Biochemist: The target is an HxlR family transcriptional regulator from Pseudomonadota: MQASIDKIKDCPVMITIKAIGGKWKPRILWVLRDGPSNFGTLCRATGASQKMLARSLSELVKAGLIERRETQQGEVKLVIYSYTPKGKTLIPVLDLMGQWGERSLEAPHSSTTHDDFSTMDTVSA

The starting binder is a nanobody, numbered sequentially rather than by an antibody scheme: QVQLQESGGGLVQPGGSLRLSCAASGSTSSILAVGWYRQPPGKQREWVATIYSNGITIYADSVKGRFAISRDNAKNTVYLQMNDLKPEDTAVYYCNALKRYSRSWGQGTQVTVSS

Co-folded model of the target and the binder:
């Protein structure tokens, strides 16, 4: 499915960022990759305050990326969040973002010896 | 760092049962949840069940009523009891431990359901 050029009013990457960007939405989506999660676990896994988490979850639900479901387990009312089918289409995107982020922390330059540097002094371009 | 070891996989006939184990070692006190995933032949890995640190359990619709996840905190081990196994349950089963900002995966254990 390809949107017409007349309907694209922003960089395609920025369309994605508007949907999932910010401090908490990417973290929420990352945790939910492992499957459904309750509110308390999401707070602990993301580090968000309850207020900020609730806000971010509401926005993701309104965007149609995740769904909220209430269930009962014994005496406990449990609120569970999970991806919608639409939201699951983002998982490959998140995986690539995570891979890039991990590689940036590993400092891939460490595998390169400085022998090339000594031969690439001021003479090299 | 948390290291996970799955065990208990094998060959079983349809309708049979298996119990998988996920033994955790290392810094296990900060584990928030343990989940089971499976990867059927030629398919993407899919979520099966999760047990949270507070004991709450949730299941994928495809396994509800047939699988039960449980935990023995003294042994740092999470179990997946699989009953009424079907050929479509054939997969490599992985466990996963969720910590703040990170998670750890096990190496996987093969489950084959075939007559």
């Amino acid at each position: 499915m390809q949107a017409s050029i007349d309907k694209i009013k922003d960089c395609p990457v920025m369309i994605t960022i508007k949907a999932i960007g910010g401090k908490w939405k990417p973290r929420i989506l990352w945790v939910l990759r492992d499957g459904p999660s309750n509110f308390g676990t999401l707070c602990r896994a993301t580090g968000a305050s309850q207020k900020m988490l609730a806000r971010s979850l509401s926005e993701l639900v309104k965007a149609g990326l995740i769904e909220r479901r209430e269930t009962q387990q014994g005496e406990v009312k449990l609120v569970i969040y999970s991806y919608t089918p639409k939201g699951k289409t983002l998982i490959p995107v998140l995986d690539l973002m995570g891979q890039w982020g991990e590689r940036s922390l590993e400092a891939p330059h460490s595998s390169t010896t400085h022998d090339d540097f000594s031969t690439m002094d001021t003479v090299s371009a | 760092q948390v290291q996970l070891q799955e065990s208990g996989g094998g060959l079983v006939q349809p309708g049979g049962s298996l119990r998988l184990s996920c033994a955790a070692s290392g810094s296990t006190s900060s584990i928030l949840a343990v989940g089971w995933y499976r990867q059927p032949p030629g398919k993407q890995r899919e979520w099966v069940a999760t047990i949270y640190s507070n004991g709450i359990t949730i299941y994928a619709d495809s396994v509800k009523g047939r699988f039960a996840i449980s935990r023995d905190n003294a042994k740092n081990t999470v179990y997946l009891q699989m009953n009424d196994l079907k050929p479509e349950d054939t997969a490599v089963y992985y466990c996963n431990a969720l910590k703040r900002y990170s998670r750890s995966w096990g190496q996987g254990t093969q489950v084959t359901v075939s007559s």

Where does it sit?

Structural biologist: The structures and outcomes here are all computed predictions, untested by experiment. The nanobody covers the target's G35 to N38 loop and the flanking helices. Its framework Y37 and CDR3 R103 meet target D34, while W47 and CDR2 lie along the loop, with CDR2 also reaching the target's strand residues Q73, L78 and I80. Binder L32 in CDR1 and Y101 in CDR3 flank target R44 to T46.

Biochemist: Does binding survive Y101P intact?

Structural biologist: No, it is predicted to weaken. Binder Y101 rests against target T46 and hydrogen-bonds to the backbone of A45 and T46. With proline, the binder cannot be placed reliably. Proline lacks a backbone NH, restricts the loop and removes a large side chain, any of which could matter. The starting design remains the incumbent.

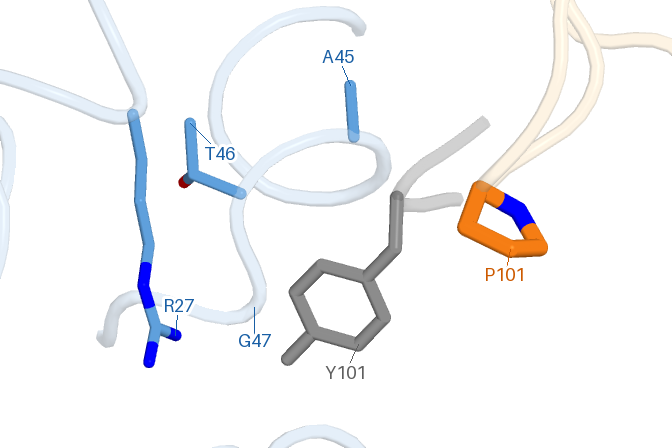
Y101P beside target R27, A45, T46 and G47, with the old side chain gray, the new one orange and target residues blue. The close-ups each come from a single predicted structure, whose polar contacts are dashed; the text follows the consensus of the predictions, so the two can differ.

Biochemist: Up, down, or flat: binding after I56T?

Structural biologist: Flat, by prediction. In CDR2, isoleucine touches target Q73 and L78, while the smaller, polar threonine keeps only L78. Binder R103 also loses its packing against target D34. Neither loss seems costly, but ties are not carried forward.

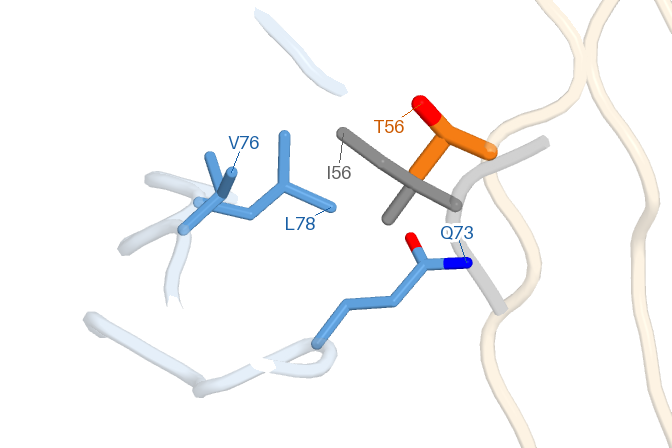
I56T near target Q73, V76 and L78.

Biochemist: Does I56F give the target a stronger partner than the incumbent?

Structural biologist: No, an equivalent one, as modelled. The ring keeps target Q73 and L78 and extends to T71. Since smaller and larger side chains fare alike, this strand surface seems undemanding about what covers it.

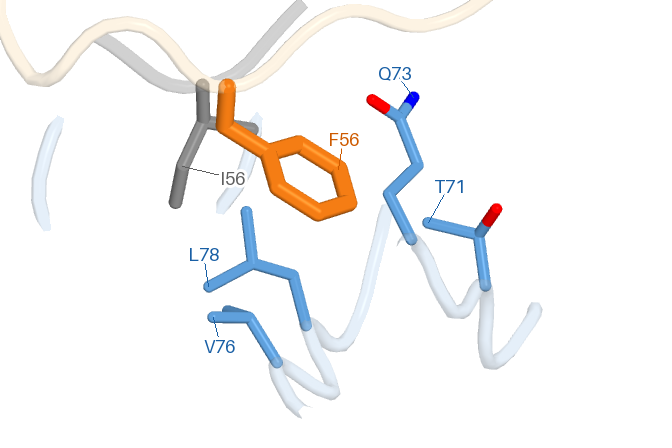
I56F near target T71, Q73, V76 and L78.

Biochemist: Could L98I cost the binder some of its grip?

Structural biologist: Yes, the predicted grip loosens. L98 in CDR3 only grazes target V31, T41 and A45, yet with isoleucine no dependable arrangement emerges. Branching nearer the backbone may fit poorly here. Leucine stays.

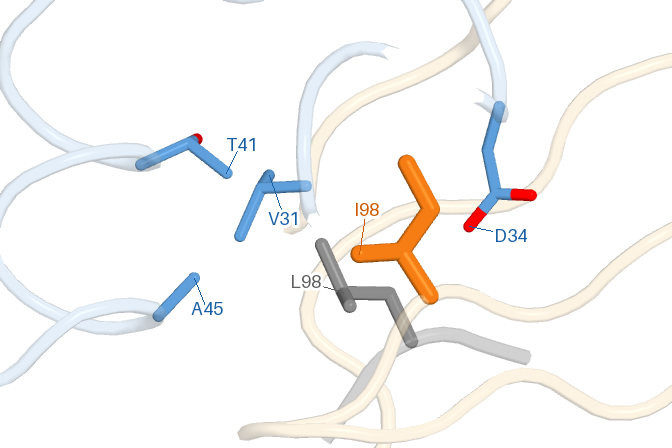
L98I with target V31, D34, T41 and A45.

Biochemist: Is the N96G variant a weaker or stronger partner?

Structural biologist: Stronger, the prediction suggests, so it becomes the incumbent. Neither residue at this CDR3 position keeps in contact with the target, and binder I56 slips off target Q73. The contacts don't explain the gain; perhaps glycine lets CDR3 settle differently.

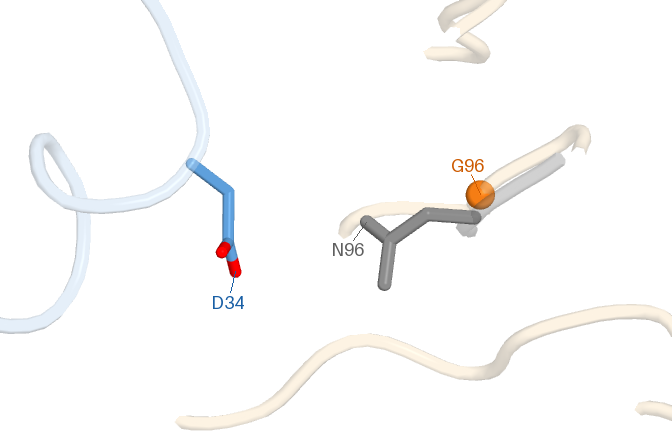
N96G with target D34.

Biochemist: With G96 in place, does binding survive T28V intact?

Structural biologist: Yes, it is predicted to hold level. The binder shifts on the target, but neither threonine nor the similarly shaped, nonpolar valine makes a lasting contact from this CDR1 position. T28 is retained.

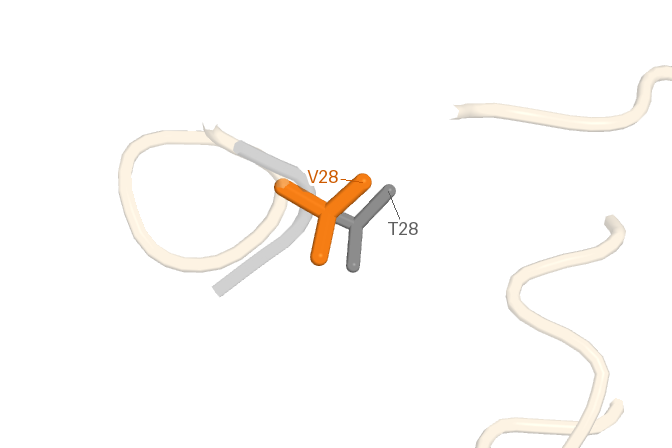
T28V, with no target residue close enough to draw.

Biochemist: Does binding go up, down, or stay flat after Y101M?

Structural biologist: Up, in the prediction. Tyrosine in the incumbent touches target T46 and makes a backbone-to-backbone hydrogen bond with A45. Methionine keeps both and also nestles against target R27, W30, V31 and A45. Its flexible, nonpolar chain probably follows this largely hydrophobic patch better than a rigid ring can. M101 joins G96 in the incumbent.

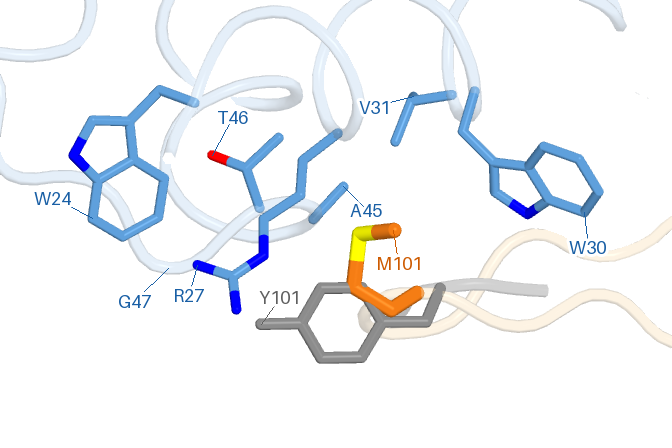
Y101M among target R27, W30, V31, A45 and T46.

Biochemist: Does R103N make a stronger partner than that incumbent?

Structural biologist: No, a far weaker one is predicted. Binder R103 lies against target D34, forms a salt bridge with it and hydrogen-bonds to the backbone of target V31. The asparagine variant has no trustworthy placement, so its contacts are unknown. Being short and neutral, asparagine presumably supplies neither the reach nor the charge. Arginine stays.

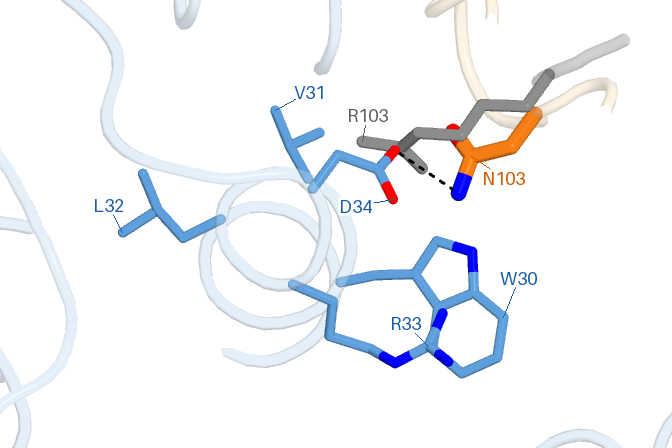
R103N beside target W30, V31, R33 and D34.

Biochemist: Could Y52R loosen the binder's hold?

Structural biologist: Yes, the modelled hold loosens greatly. In CDR2, Y52 lies against target S37 and T41 and hydrogen-bonds to the P36 backbone. Arginine gives all that up for contact with target N38. A flexible, charged chain seems a poor substitute for a flat ring where loop meets helix, and the change is dropped.

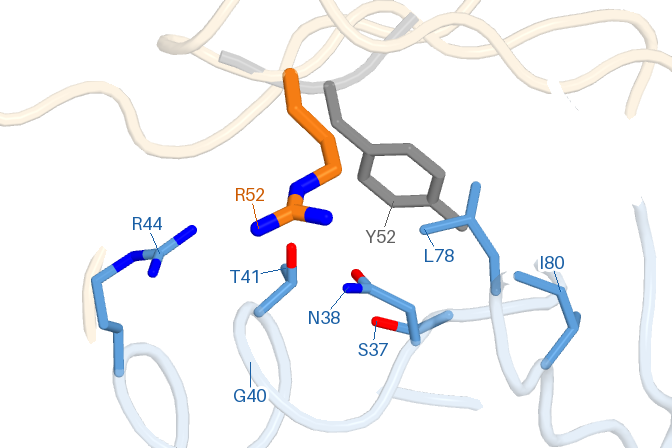
Y52R near target S37, N38, T41 and R44.

Biochemist: Is the M101E variant a weaker or stronger partner?

Structural biologist: Weaker, it appears from the prediction. Glutamate keeps the backbone bond to target A45 and still touches R27, now forming a salt bridge with it, while binder L98 gains contact with target A45. But position 101 no longer packs against target W30, V31, A45 or T46. That nonpolar coverage is apparently worth more than the charge pair, so methionine stays.

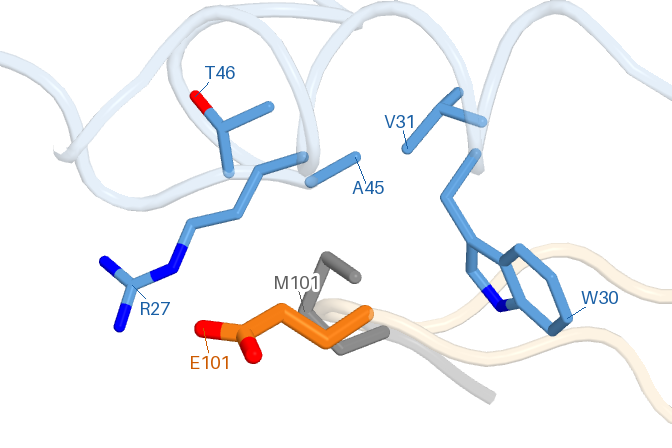
M101E among target R27, W30, V31, A45 and T46.

Biochemist: Does binding come through S53D intact?

Structural biologist: Yes, intact but no better, as computed. Serine in CDR2 only brushes target R44, whereas aspartate forms a salt bridge with it, and the binder shifts. The cost of taking water away from the charges may cancel their attraction. The incumbent stands.

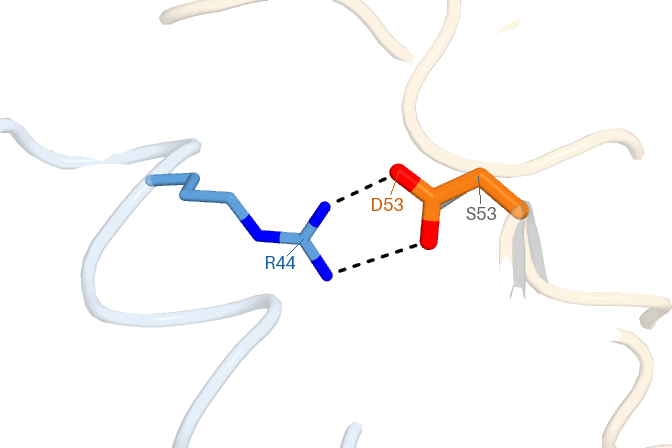
S53D beside target R44.

Biochemist: And after T57R: up, down, or flat?

Structural biologist: Predicted binding is flat. Both residues hydrogen-bond to target Q73 through the CDR2 backbone. The longer, charged side chain adds no contact, which probably explains the tie.

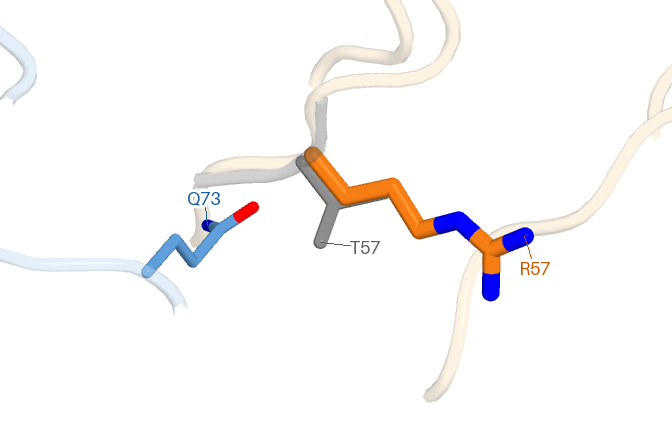
T57R beside target Q73.

Biochemist: Does L98I give a stronger partner now that G96 and M101 are present?

Structural biologist: No, a far weaker one, by prediction. Leucine now sits against target V31, while isoleucine merely skims V31 and A45. Binder M101 also loses target W30, and binder R103 loses its hydrogen bond to the target V31 backbone. I infer that leucine's shape helps seat its CDR3 neighbours, which would fit the earlier result too. L98 is kept.

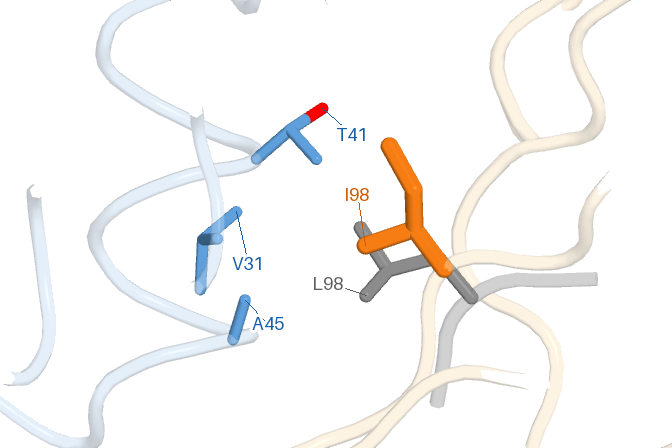
L98I with target V31, T41 and A45.

Biochemist: Could T57A cost some grip?

Structural biologist: No, the expected grip stays as before. The backbone bond to target Q73 persists, as it does with arginine, so the side chain seems to matter little. Elsewhere, binder L98 gains target A45, while binder Y52 and I58 lose target S37 and P36, respectively. The incumbent is unchanged.

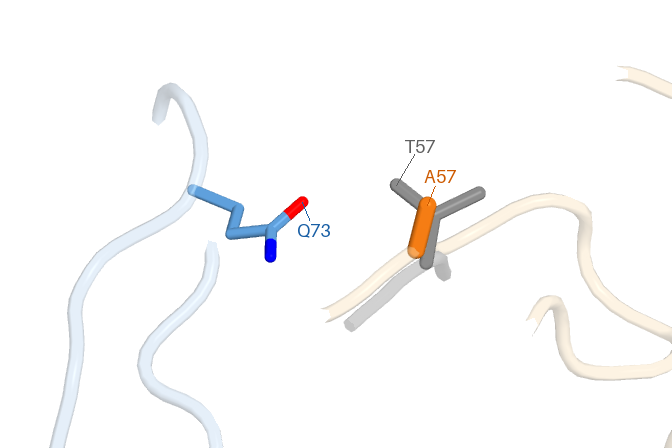
T57A beside target Q73.

Biochemist: Is the R100D variant weaker or stronger as a partner?

Structural biologist: Apparently neither, as modelled. In CDR3, arginine leans on target A45, which aspartate hardly reaches, and binder M101 loses its backbone bond to that alanine. This suggests that neither the positive charge nor that bond is essential here. With no gain, R100 stays.

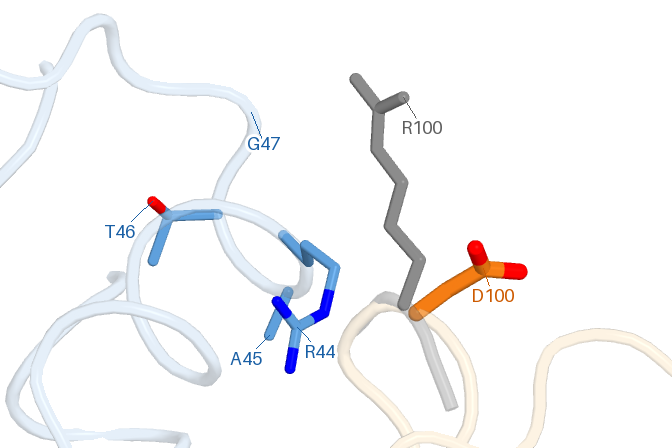
R100D near target R44, A45, T46 and G47.

Biochemist: Does binding survive Y52F intact?

Structural biologist: Yes, and it is predicted to improve greatly, making this the incumbent. Without the hydroxyl, the hydrogen bond to the target P36 backbone disappears, but the ring still lies against target S37 and T41. Binder L98 also gains contact with target A45. Perhaps burying the hydroxyl costs more than its bond repays, or the ring seats better without it. The contacts alone don't account for so large a gain.

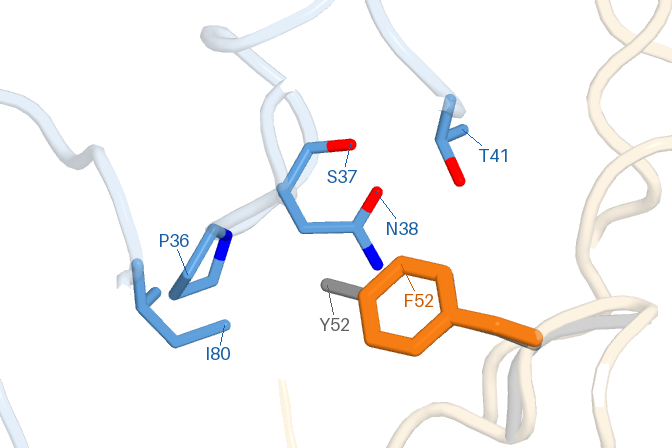
Y52F among target P36, S37, N38, T41 and I80.

Biochemist: Which design is best overall?

Structural biologist: The one carrying Y52F, N96G and Y101M. It is predicted to bind far better than the start, and its interface is modelled with confidence. Its sequence is: QVQLQESGGGLVQPGGSLRLSCAASGSTSSILAVGWYRQPPGKQREWVATIFSNGITIYADSVKGRFAISRDNAKNTVYLQMNDLKPEDTAVYYCGALKRMSRSWGQGTQVTVSS

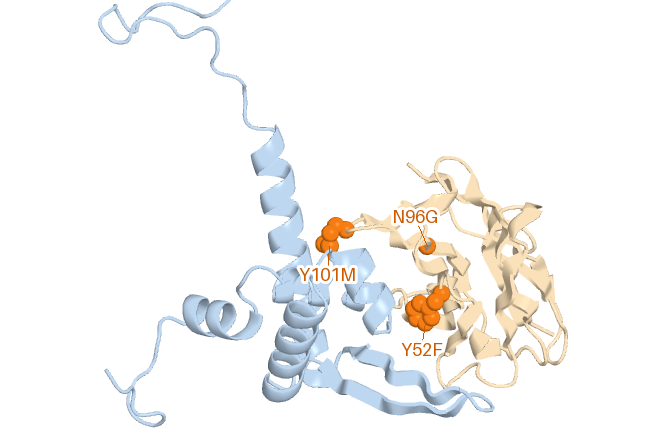
The whole final complex, with the target pale blue, the binder pale orange and the changes Y52F, N96G and Y101M as orange spheres.

Biochemist: What does this target want from a binder?

Structural biologist: The predictions favor well-fitted nonpolar side chains alongside a charged anchor. On the binder, that means an aromatic ring without a hydroxyl at 52, against target S37 and T41; a flexible hydrophobic chain at 101, against target R27, W30 and T46; leucine at 98, against target V31 and A45; and arginine at 103, pairing with target D34. They also favor glycine over asparagine at 96, though it makes no lasting contact.

Binder L32, Y37, W47 and I58 complete much of the interface, around target R44, D34, P36 and I80, but no variant probes their preferences. Binder positions 28, 53, 56, 57 and 100 tolerate the changes tried without benefiting.

The predictions argue against proline or glutamate at 101, arginine at 52, asparagine at 103 and even the conservative-looking isoleucine at 98. New salt bridges to target R27 or R44 bring no predicted gain, so the favored course is to keep the existing one to target D34 and refine the nonpolar fit over the neighbouring helices and loop.